Changing a nanobody at its interface with a MerR family regulator

The starting design was a 112-residue nanobody that sat against a mostly helical surface of its target, a MerR family transcriptional regulator from Paracoccaceae. Every structure and every shift in binding I describe was predicted by computation, and none was observed in an experiment.

The target sequence was: MTEYFTESQTIAAVIGLSKARLAAFLNADLITSTPSVQGATFRPVDLSRLALLCDLADNFDLDGDALGVVIGLIDQLHTARFHLFAMAEAIEAEPPDLRQRVGARFVGILAV

The starting nanobody was: EVQLVESGGGLVQAGGSLRLSCVASGIRLEFFLNAWYRQPPGNERDWVATIDDYTTVYADSVKGRFTVSRDNAKNTLYLQMNSLEPEDTATYYCWDDDDDIWGQGTLVTVSS

Computed backbone of the complex, before any changes:
Amino acid sequence: MTEYFTESQTIAAVIGLSKARLAAFLNADLITSTPSVQGATFRPVDLSRLALLCDLADNFDLDGDALGVVIGLIDQLHTARFHLFAMAEAIEAEPPDLRQRVGARFVGILAV
Amino acid sequence: EVQLVESGGGLVQAGGSLRLSCVASGIRLEFFLNAWYRQPPGNERDWVATIDDYTTVYADSVKGRFTVSRDNAKNTLYLQMNSLEPEDTATYYCWDDDDDIWGQGTLVTVSS
């Protein structure tokens, strides 16, 4: 069950978030709301995203363009890490001799 | 097969502490958003806290008393509950955003 939060609930839950700041993030396409009959709503993942945006803006004094670059890099890093995990899981499902050969090749590539 | 298994619930006196654990198998928690929810007796399931790699977010009712964390090496989500109140009595569920996966729940009873 995915819970949705109203704009006011979201602002209350996220340290450093204001109505003005949320509007700025929405306008910069840094966050996307979910429409409802009661207005814009936000999922748990959106609360986490907003918390990260506020943290970055406050700790590093980043403007909207810089925030977009950093968030994009974080997203790319997350995707890369997940793909590496998926590859490792696929290899782990193989017999030990294949795992050992792949591991040896991986180490050899890194030494170049 | 993906499973989430909660443990650590029990009976505790008001003012006491408990630490809940949620062990995942078949999925790596570190790549997804995780949360704790609770269902007080006779009531709807309420959101408690959300965690990902970057942020934690808490419901107002538990801020300062509860801490969510995860140990990626053990593939385990934790909820440290301090200064427990009778109103915290509920079945606590862990949740993973990938495929909207829930655990079976662990009962926490806080006596006055």

I number residues sequentially along each chain, without an antibody numbering scheme. In the nanobody's CDR1, F31 lay among the target's H78, R81, F82 and F85, while E30 formed a salt bridge with R81. In CDR2, D53 paired with the same arginine, and Y54, T55 and V57 covered a largely nonpolar target patch that included L47, A51, L52 and I74. CDR3 reached the target's N terminus, and the framework contributed too.

Each candidate was made from the best design so far, which I call the reference, and compared with it. The changed positions always belong to the nanobody, and the residues they touched belong to the target.

The first candidate changed T to A at position 55, in CDR2. The threonine had hydrogen bonded to the backbone of S48 and rested against A51 and L52. Computed against the starting design, the change was strongly positive for binding. The alanine only grazed S48 and A51, so added contact did not explain the gain. Perhaps burying a hydroxyl here had cost more than its hydrogen bond repaid. This became the reference.

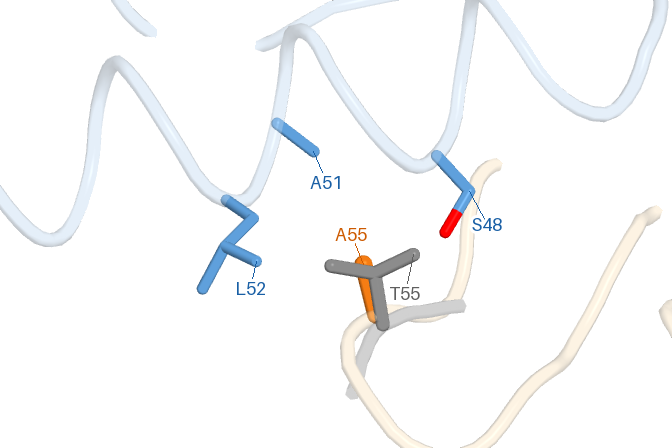
T to A at position 55 beside target S48, A51 and L52, with the old side chain gray, the new one orange and target residues blue. In every panel, a dashed line is a polar contact in that particular model; the text counts only contacts that most of the models share.

Next came A to S at position 55, where the alanine had lightly brushed S48 and A51. The prediction was that this heavily disfavored complex formation, and no reliable bound arrangement emerged. Serine is small but restores a hydroxyl, which suggested that polarity mattered here and that smallness alone was insufficient. Alanine stayed.

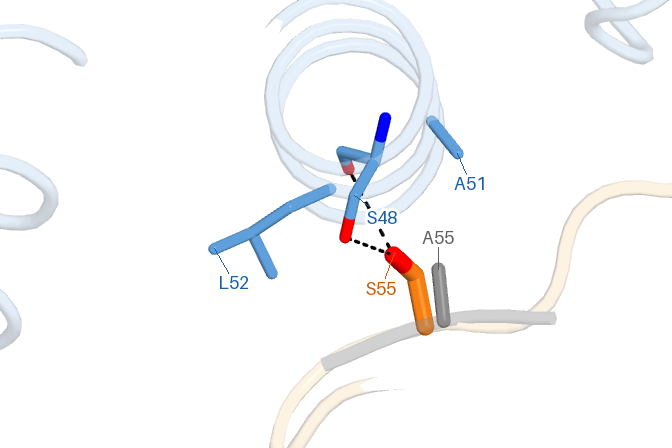
A to S at position 55, with target S48, A51 and L52.

The third candidate combined R to H at position 28, F to Q at position 31, Y to F at position 58 and D to E at position 97. R28 had leaned on F85, and F31 on R81, F82 and F85, with a backbone hydrogen bond to H78. Y58 and D97 had skimmed A13 and V45, respectively. For this variant, predicted binding deteriorated, and it was set aside. H28 met E89 instead of F85, and Q31 lost F82 and H78. Thinner cover of the target's aromatic rings may have outweighed gains elsewhere, though no change was isolated.

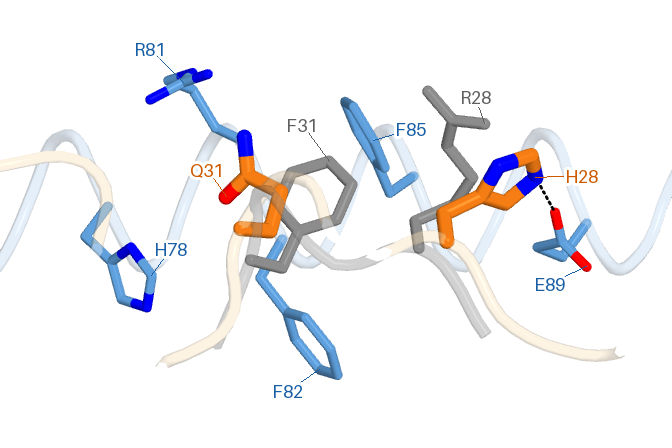
F to Q at position 31 and R to H at position 28, with target H78, R81, F82, F85 and E89.

In CDR3, W to R at position 95 replaced a ring that had lain against P44. Of the two designs, the better predicted binder was the reference, by far. The variant could not be placed with confidence. A flat aromatic face suits a proline ring, and a flexible, charged side chain was probably a poor substitute.

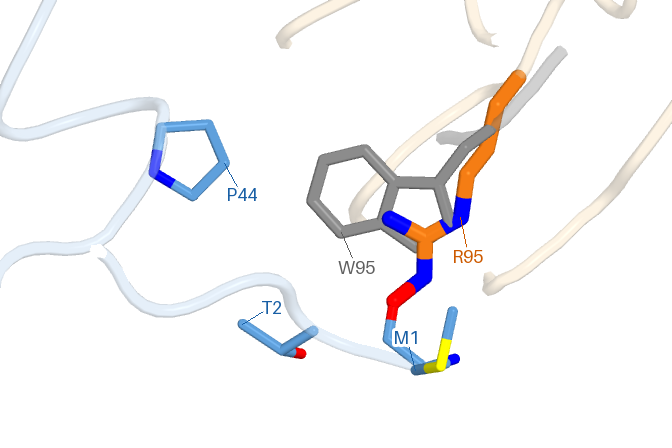
W to R at position 95, with target M1, T2 and P44.

Back in CDR2, Y to Q at position 54 altered the residue covering the target's L52 and I74. Against the reference, the computed effect on binding was strongly negative, and the change was dropped. There was no dependable structure to inspect, but glutamine presumably lacked the broad surface those hydrophobic residues needed.

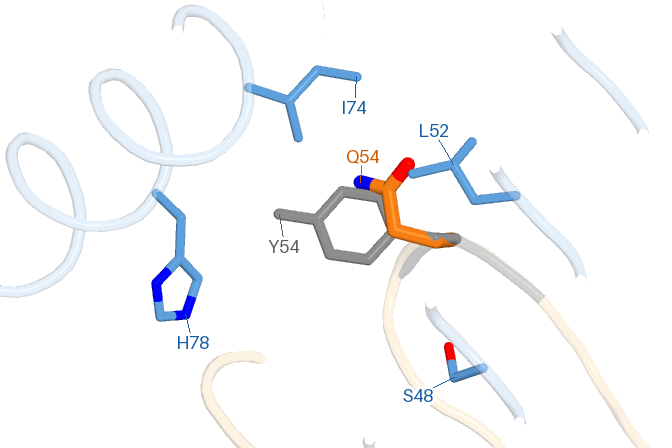
Y to Q at position 54, laid onto the earlier design's pose, with target S48, L52, I74 and H78.

The sixth candidate carried D to G at position 52, Y to I at position 54, W to Y at position 95 and D to R at position 97. The nanobody's D52 had hydrogen bonded to S48, Y54 had covered L52 and I74, W95 had met P44, and D97 had grazed V45. Together, the changes were predicted to sharply disfavor complex formation, and none was kept. The binding geometry was uncertain, possibly because a hydrogen bond and aromatic packing were disturbed at once.

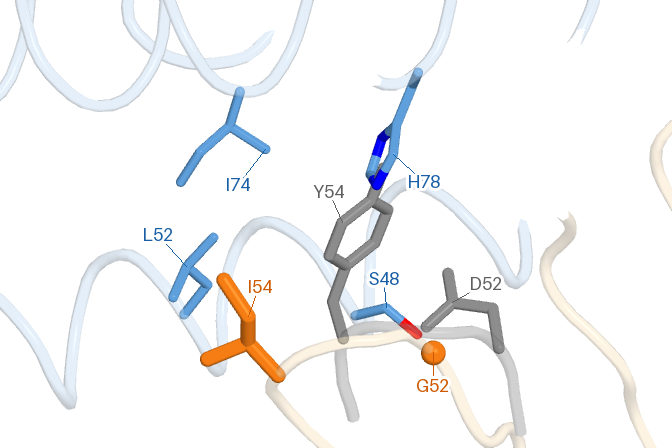
Y to I at position 54 and D to G at position 52, with target S48, L52, I74 and H78.

Then came V to M at position 57, where the CDR2 valine had nestled against A13 and L47. For this variant, modelled binding fell steeply, so valine remained. No convincing complex emerged. The longer methionine may have overfilled a space suited to a compact side chain.

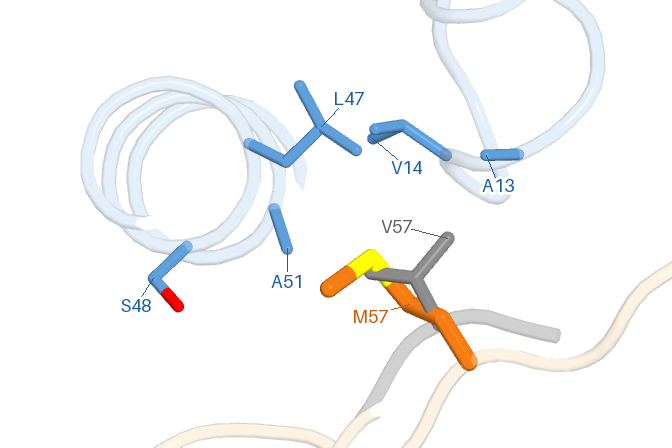
V to M at position 57, with target A13, V14, L47, S48 and A51.

The eighth candidate joined F to W at position 31, F to N at position 32, D to S at position 97 and D to N at position 100. Both phenylalanines had touched F82, with F31 also reaching H78, R81 and F85. D97 had brushed V45, and D100 had hydrogen bonded to the backbone of M1. Of the pair, the reference was expected to bind much better. The variant's placement was unresolved. Reshaping CDR1 around F82 was one possible cause, but the effects could not be separated.

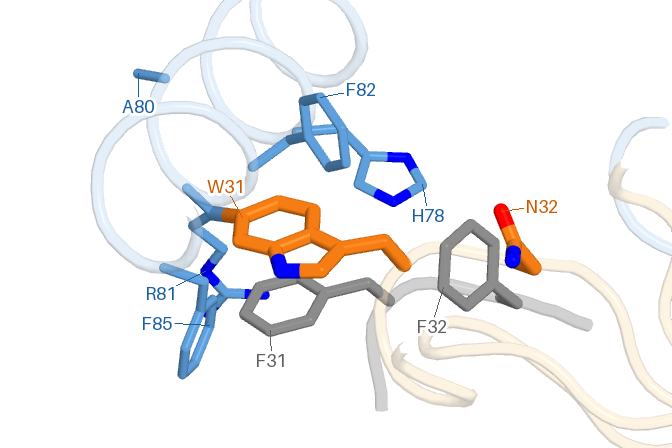
F to W at position 31 and F to N at position 32, with target H78, R81, F82 and F85.

F to W at position 31 returned alongside L to Y at position 33, Y to K at position 54 and D to E at position 100. In that order, the old residues had engaged the helix around F82, the P44 and V45 pair, the L52 and I74 pair, and M1. The computed result was strongly negative for binding, and the reference stood. With no trustworthy complex, I can only suggest that larger rings crowded CDR1 or that lysine brought charge to a hydrophobic patch.

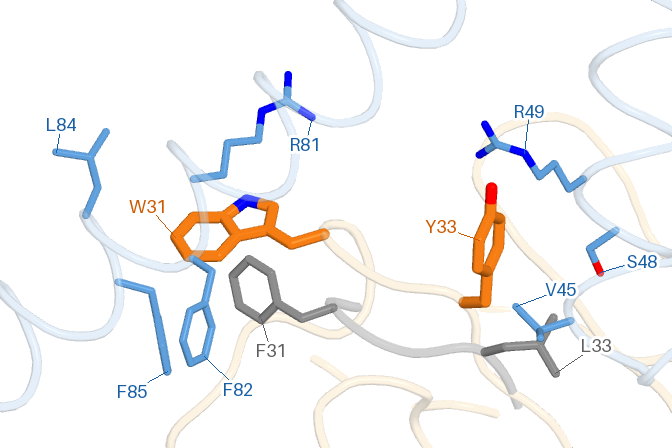
F to W at position 31 and L to Y at position 33, with target residues including V45, S48, R81, F82 and F85.

The tenth candidate changed T to L at position 50, a CDR2 site that had scarcely reached P44. In the prediction, this favored complex formation. Leucine settled against both P44 and L47, although the nanobody's W47 gave up its own contact with L47. A larger nonpolar side chain apparently filled space that threonine had left open. This became the reference.

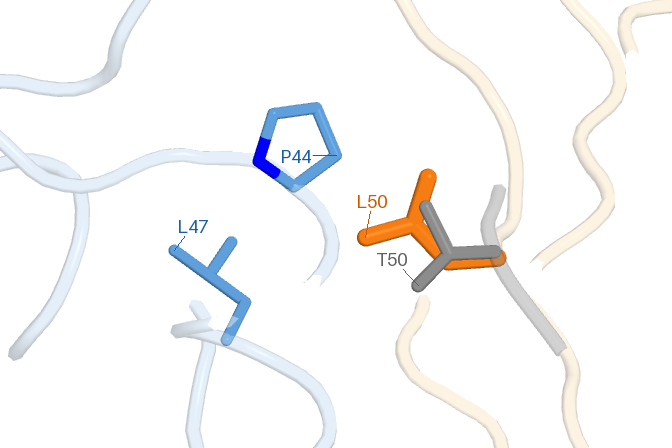
T to L at position 50, with target P44 and L47.

On that background came F to V at position 31, where the ring had spanned H78, R81, F82 and F85. For the valine variant, expected binding weakened, and the reference was retained. Valine held F82 and F85 but lost H78 and R81, so it seemed to offer suitable chemistry with less reach.

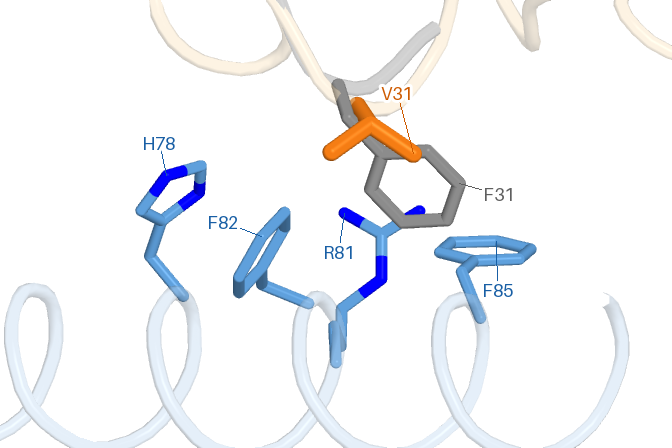
F to V at position 31, with target H78, R81, F82 and F85.

Next was L to I at position 50, where leucine had rested on P44 and L47. Neither design was clearly the better predicted binder, so leucine stayed. Isoleucine kept P44 and exchanged L47 for F5, apparently an even trade between hydrophobic contacts.

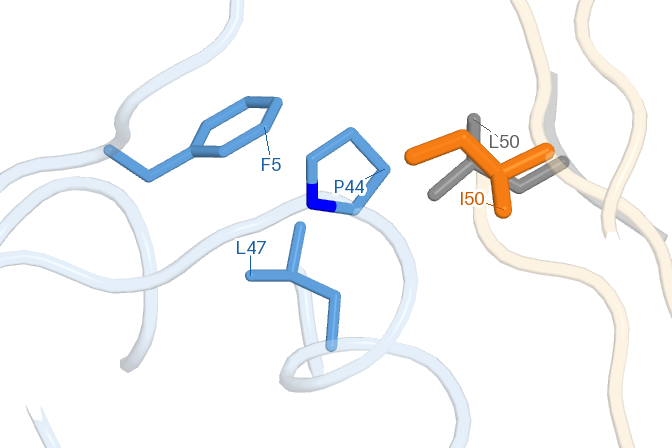
L to I at position 50, with target F5, P44 and L47.

The thirteenth candidate combined L to D at position 33, Y to P at position 54, A to V at position 55 and D to N at position 100. L33 had covered P44 and V45, and Y54 had covered L52 and I74. A55 had skimmed S48, A51 and L52, while D100 had hydrogen bonded to T2 in this reference. The set was computed to be strongly negative for binding and was discarded. No clear bound arrangement was found. Charge on a nonpolar surface, a proline constraining CDR2 and crowding at position 55 were all plausible contributors.

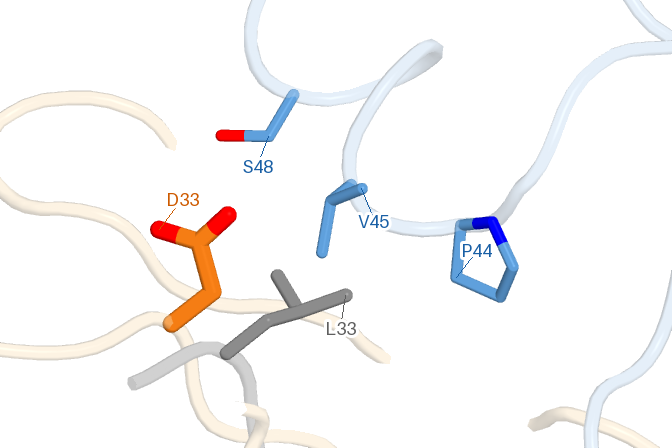
L to D at position 33, with target P44, V45 and S48.

Then F to D at position 31 replaced the ring lying across H78, R81, F82 and F85. This was predicted to greatly disfavor complex formation and was not kept. Aspartate made only glancing contact with H78, R81 and F85. Despite the nearby arginine, the site seemed to need nonpolar surface more than another negative charge.

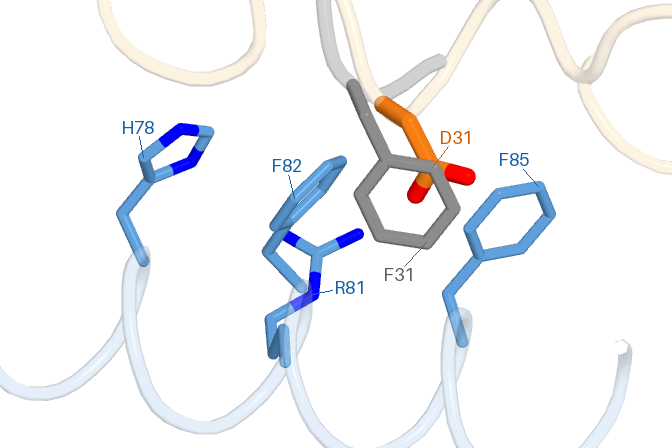
F to D at position 31, with target H78, R81, F82 and F85.

The fifteenth candidate put F to V at position 31 together with F to H at position 32, Y to S at position 58 and D to H at position 98. F31 had occupied that same site, F32 had touched F82, Y58 had grazed A13, and D98 had lacked a consistent partner. For this variant, predicted binding improved, and it became the reference.

V31 now met R81, F82 and F85. H32 made no lasting contact, but H98 reached F82 from CDR3, while S58 still only brushed A13. Elsewhere, the nanobody's E30 gained F85, its Y37 hydrogen bonded to E3 and its W47 regained L47, while its K63 lost a hydrogen bond to A12. Valine alone had been unfavorable, so the gain presumably depended on its companions, perhaps through a different way of covering F82.

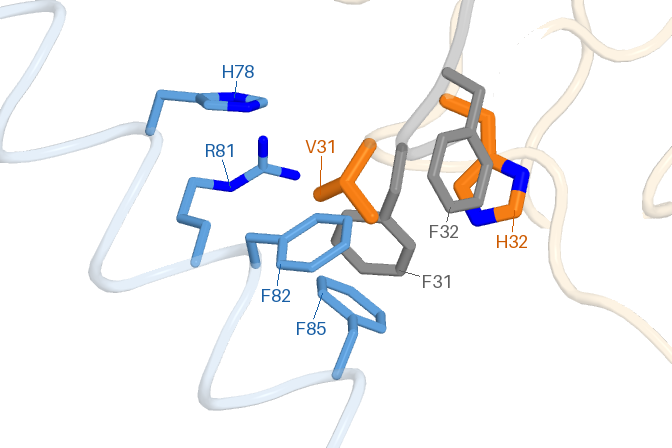
F to V at position 31 and F to H at position 32, with target H78, R81, F82 and F85.

Next came D to G at position 100, whose aspartate had hydrogen bonded to the backbone of M1. Neither variant nor reference stood out as the better modelled binder, and aspartate remained. Glycine had no stable contact, suggesting that a bond to the possibly mobile end of the target was worth little.

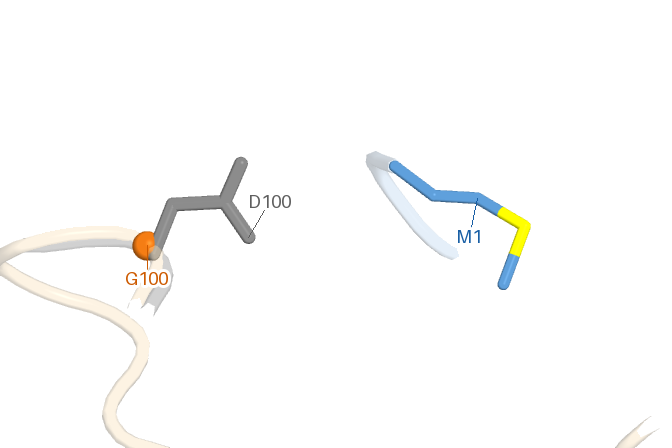
D to G at position 100, with target M1.

Another candidate combined E to N at position 30, L to M at position 50, Y to F at position 54 and D to Q at position 100. E30 had paired with R81 and touched F85, and L50 had met P44, L47 and S48. Y54 had lain against L52, I74 and H78, hydrogen bonding to the histidine, and D100 had bonded to M1. Computed against the reference, the set was negative for binding and was dropped. M50 and F54 retained hydrophobic contacts, and Q100 bonded to the backbone of M1 and T2. However, N30 lost the salt bridge and F54 the hydrogen bond, while the nanobody's R28 and W47 released F85 and L47. Any of these losses could have contributed.

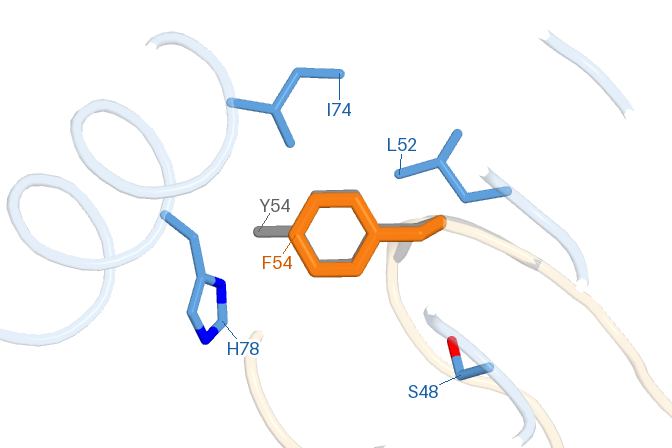
Y to F at position 54, with target S48, L52, I74 and H78.

The eighteenth candidate changed L to S at position 50, where leucine had sat against P44, L47 and S48. This was expected to disfavor complex formation, and leucine stayed. Serine hardly reached P44, much like the original threonine, supporting the idea that this space needed hydrophobic bulk.

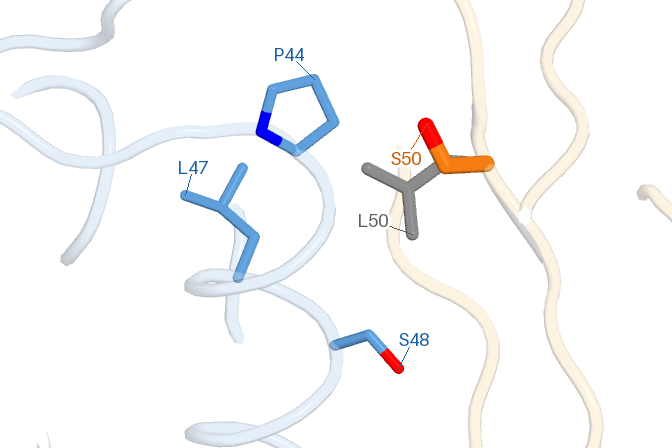
L to S at position 50, with target P44, L47 and S48.

The best design overall was therefore the fifteenth candidate, differing from the start by V31, H32, L50, A55, S58 and H98. It was predicted to bind far better than the starting nanobody, with a confidently modelled interface.

Its sequence was: EVQLVESGGGLVQAGGSLRLSCVASGIRLEVHLNAWYRQPPGNERDWVALIDDYATVSADSVKGRFTVSRDNAKNTLYLQMNSLEPEDTATYYCWDDHDDIWGQGTLVTVSS

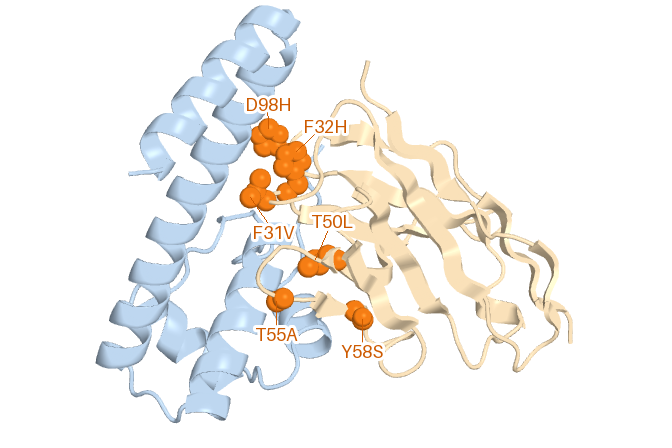
The whole final complex, with the target pale blue, the nanobody pale orange and the side chains that differ from the start as orange spheres.

So what did this target want from a binder? The predictions favored a closely fitted, largely hydrophobic CDR2: leucine or isoleucine at 50 against the target's P44, tyrosine at 54 over its L52 and I74, alanine at 55 beside its S48, and compact valine at 57 against its A13 and L47. They also favored tryptophan at 95 on the target's P44, and nonpolar cover for its F82 and F85 from position 31, where phenylalanine was preferred as a lone choice and valine served with accompanying changes. The best design kept E30 and D53 paired with the target's R81, though neither was tested alone, while the side chain at 100 seemed dispensable.

What the predictions advised avoiding was a small hydroxyl side chain at 50 or 55, a longer residue such as methionine at 57, and charged or strongly polar replacements for the rings at 31, 54 and 95.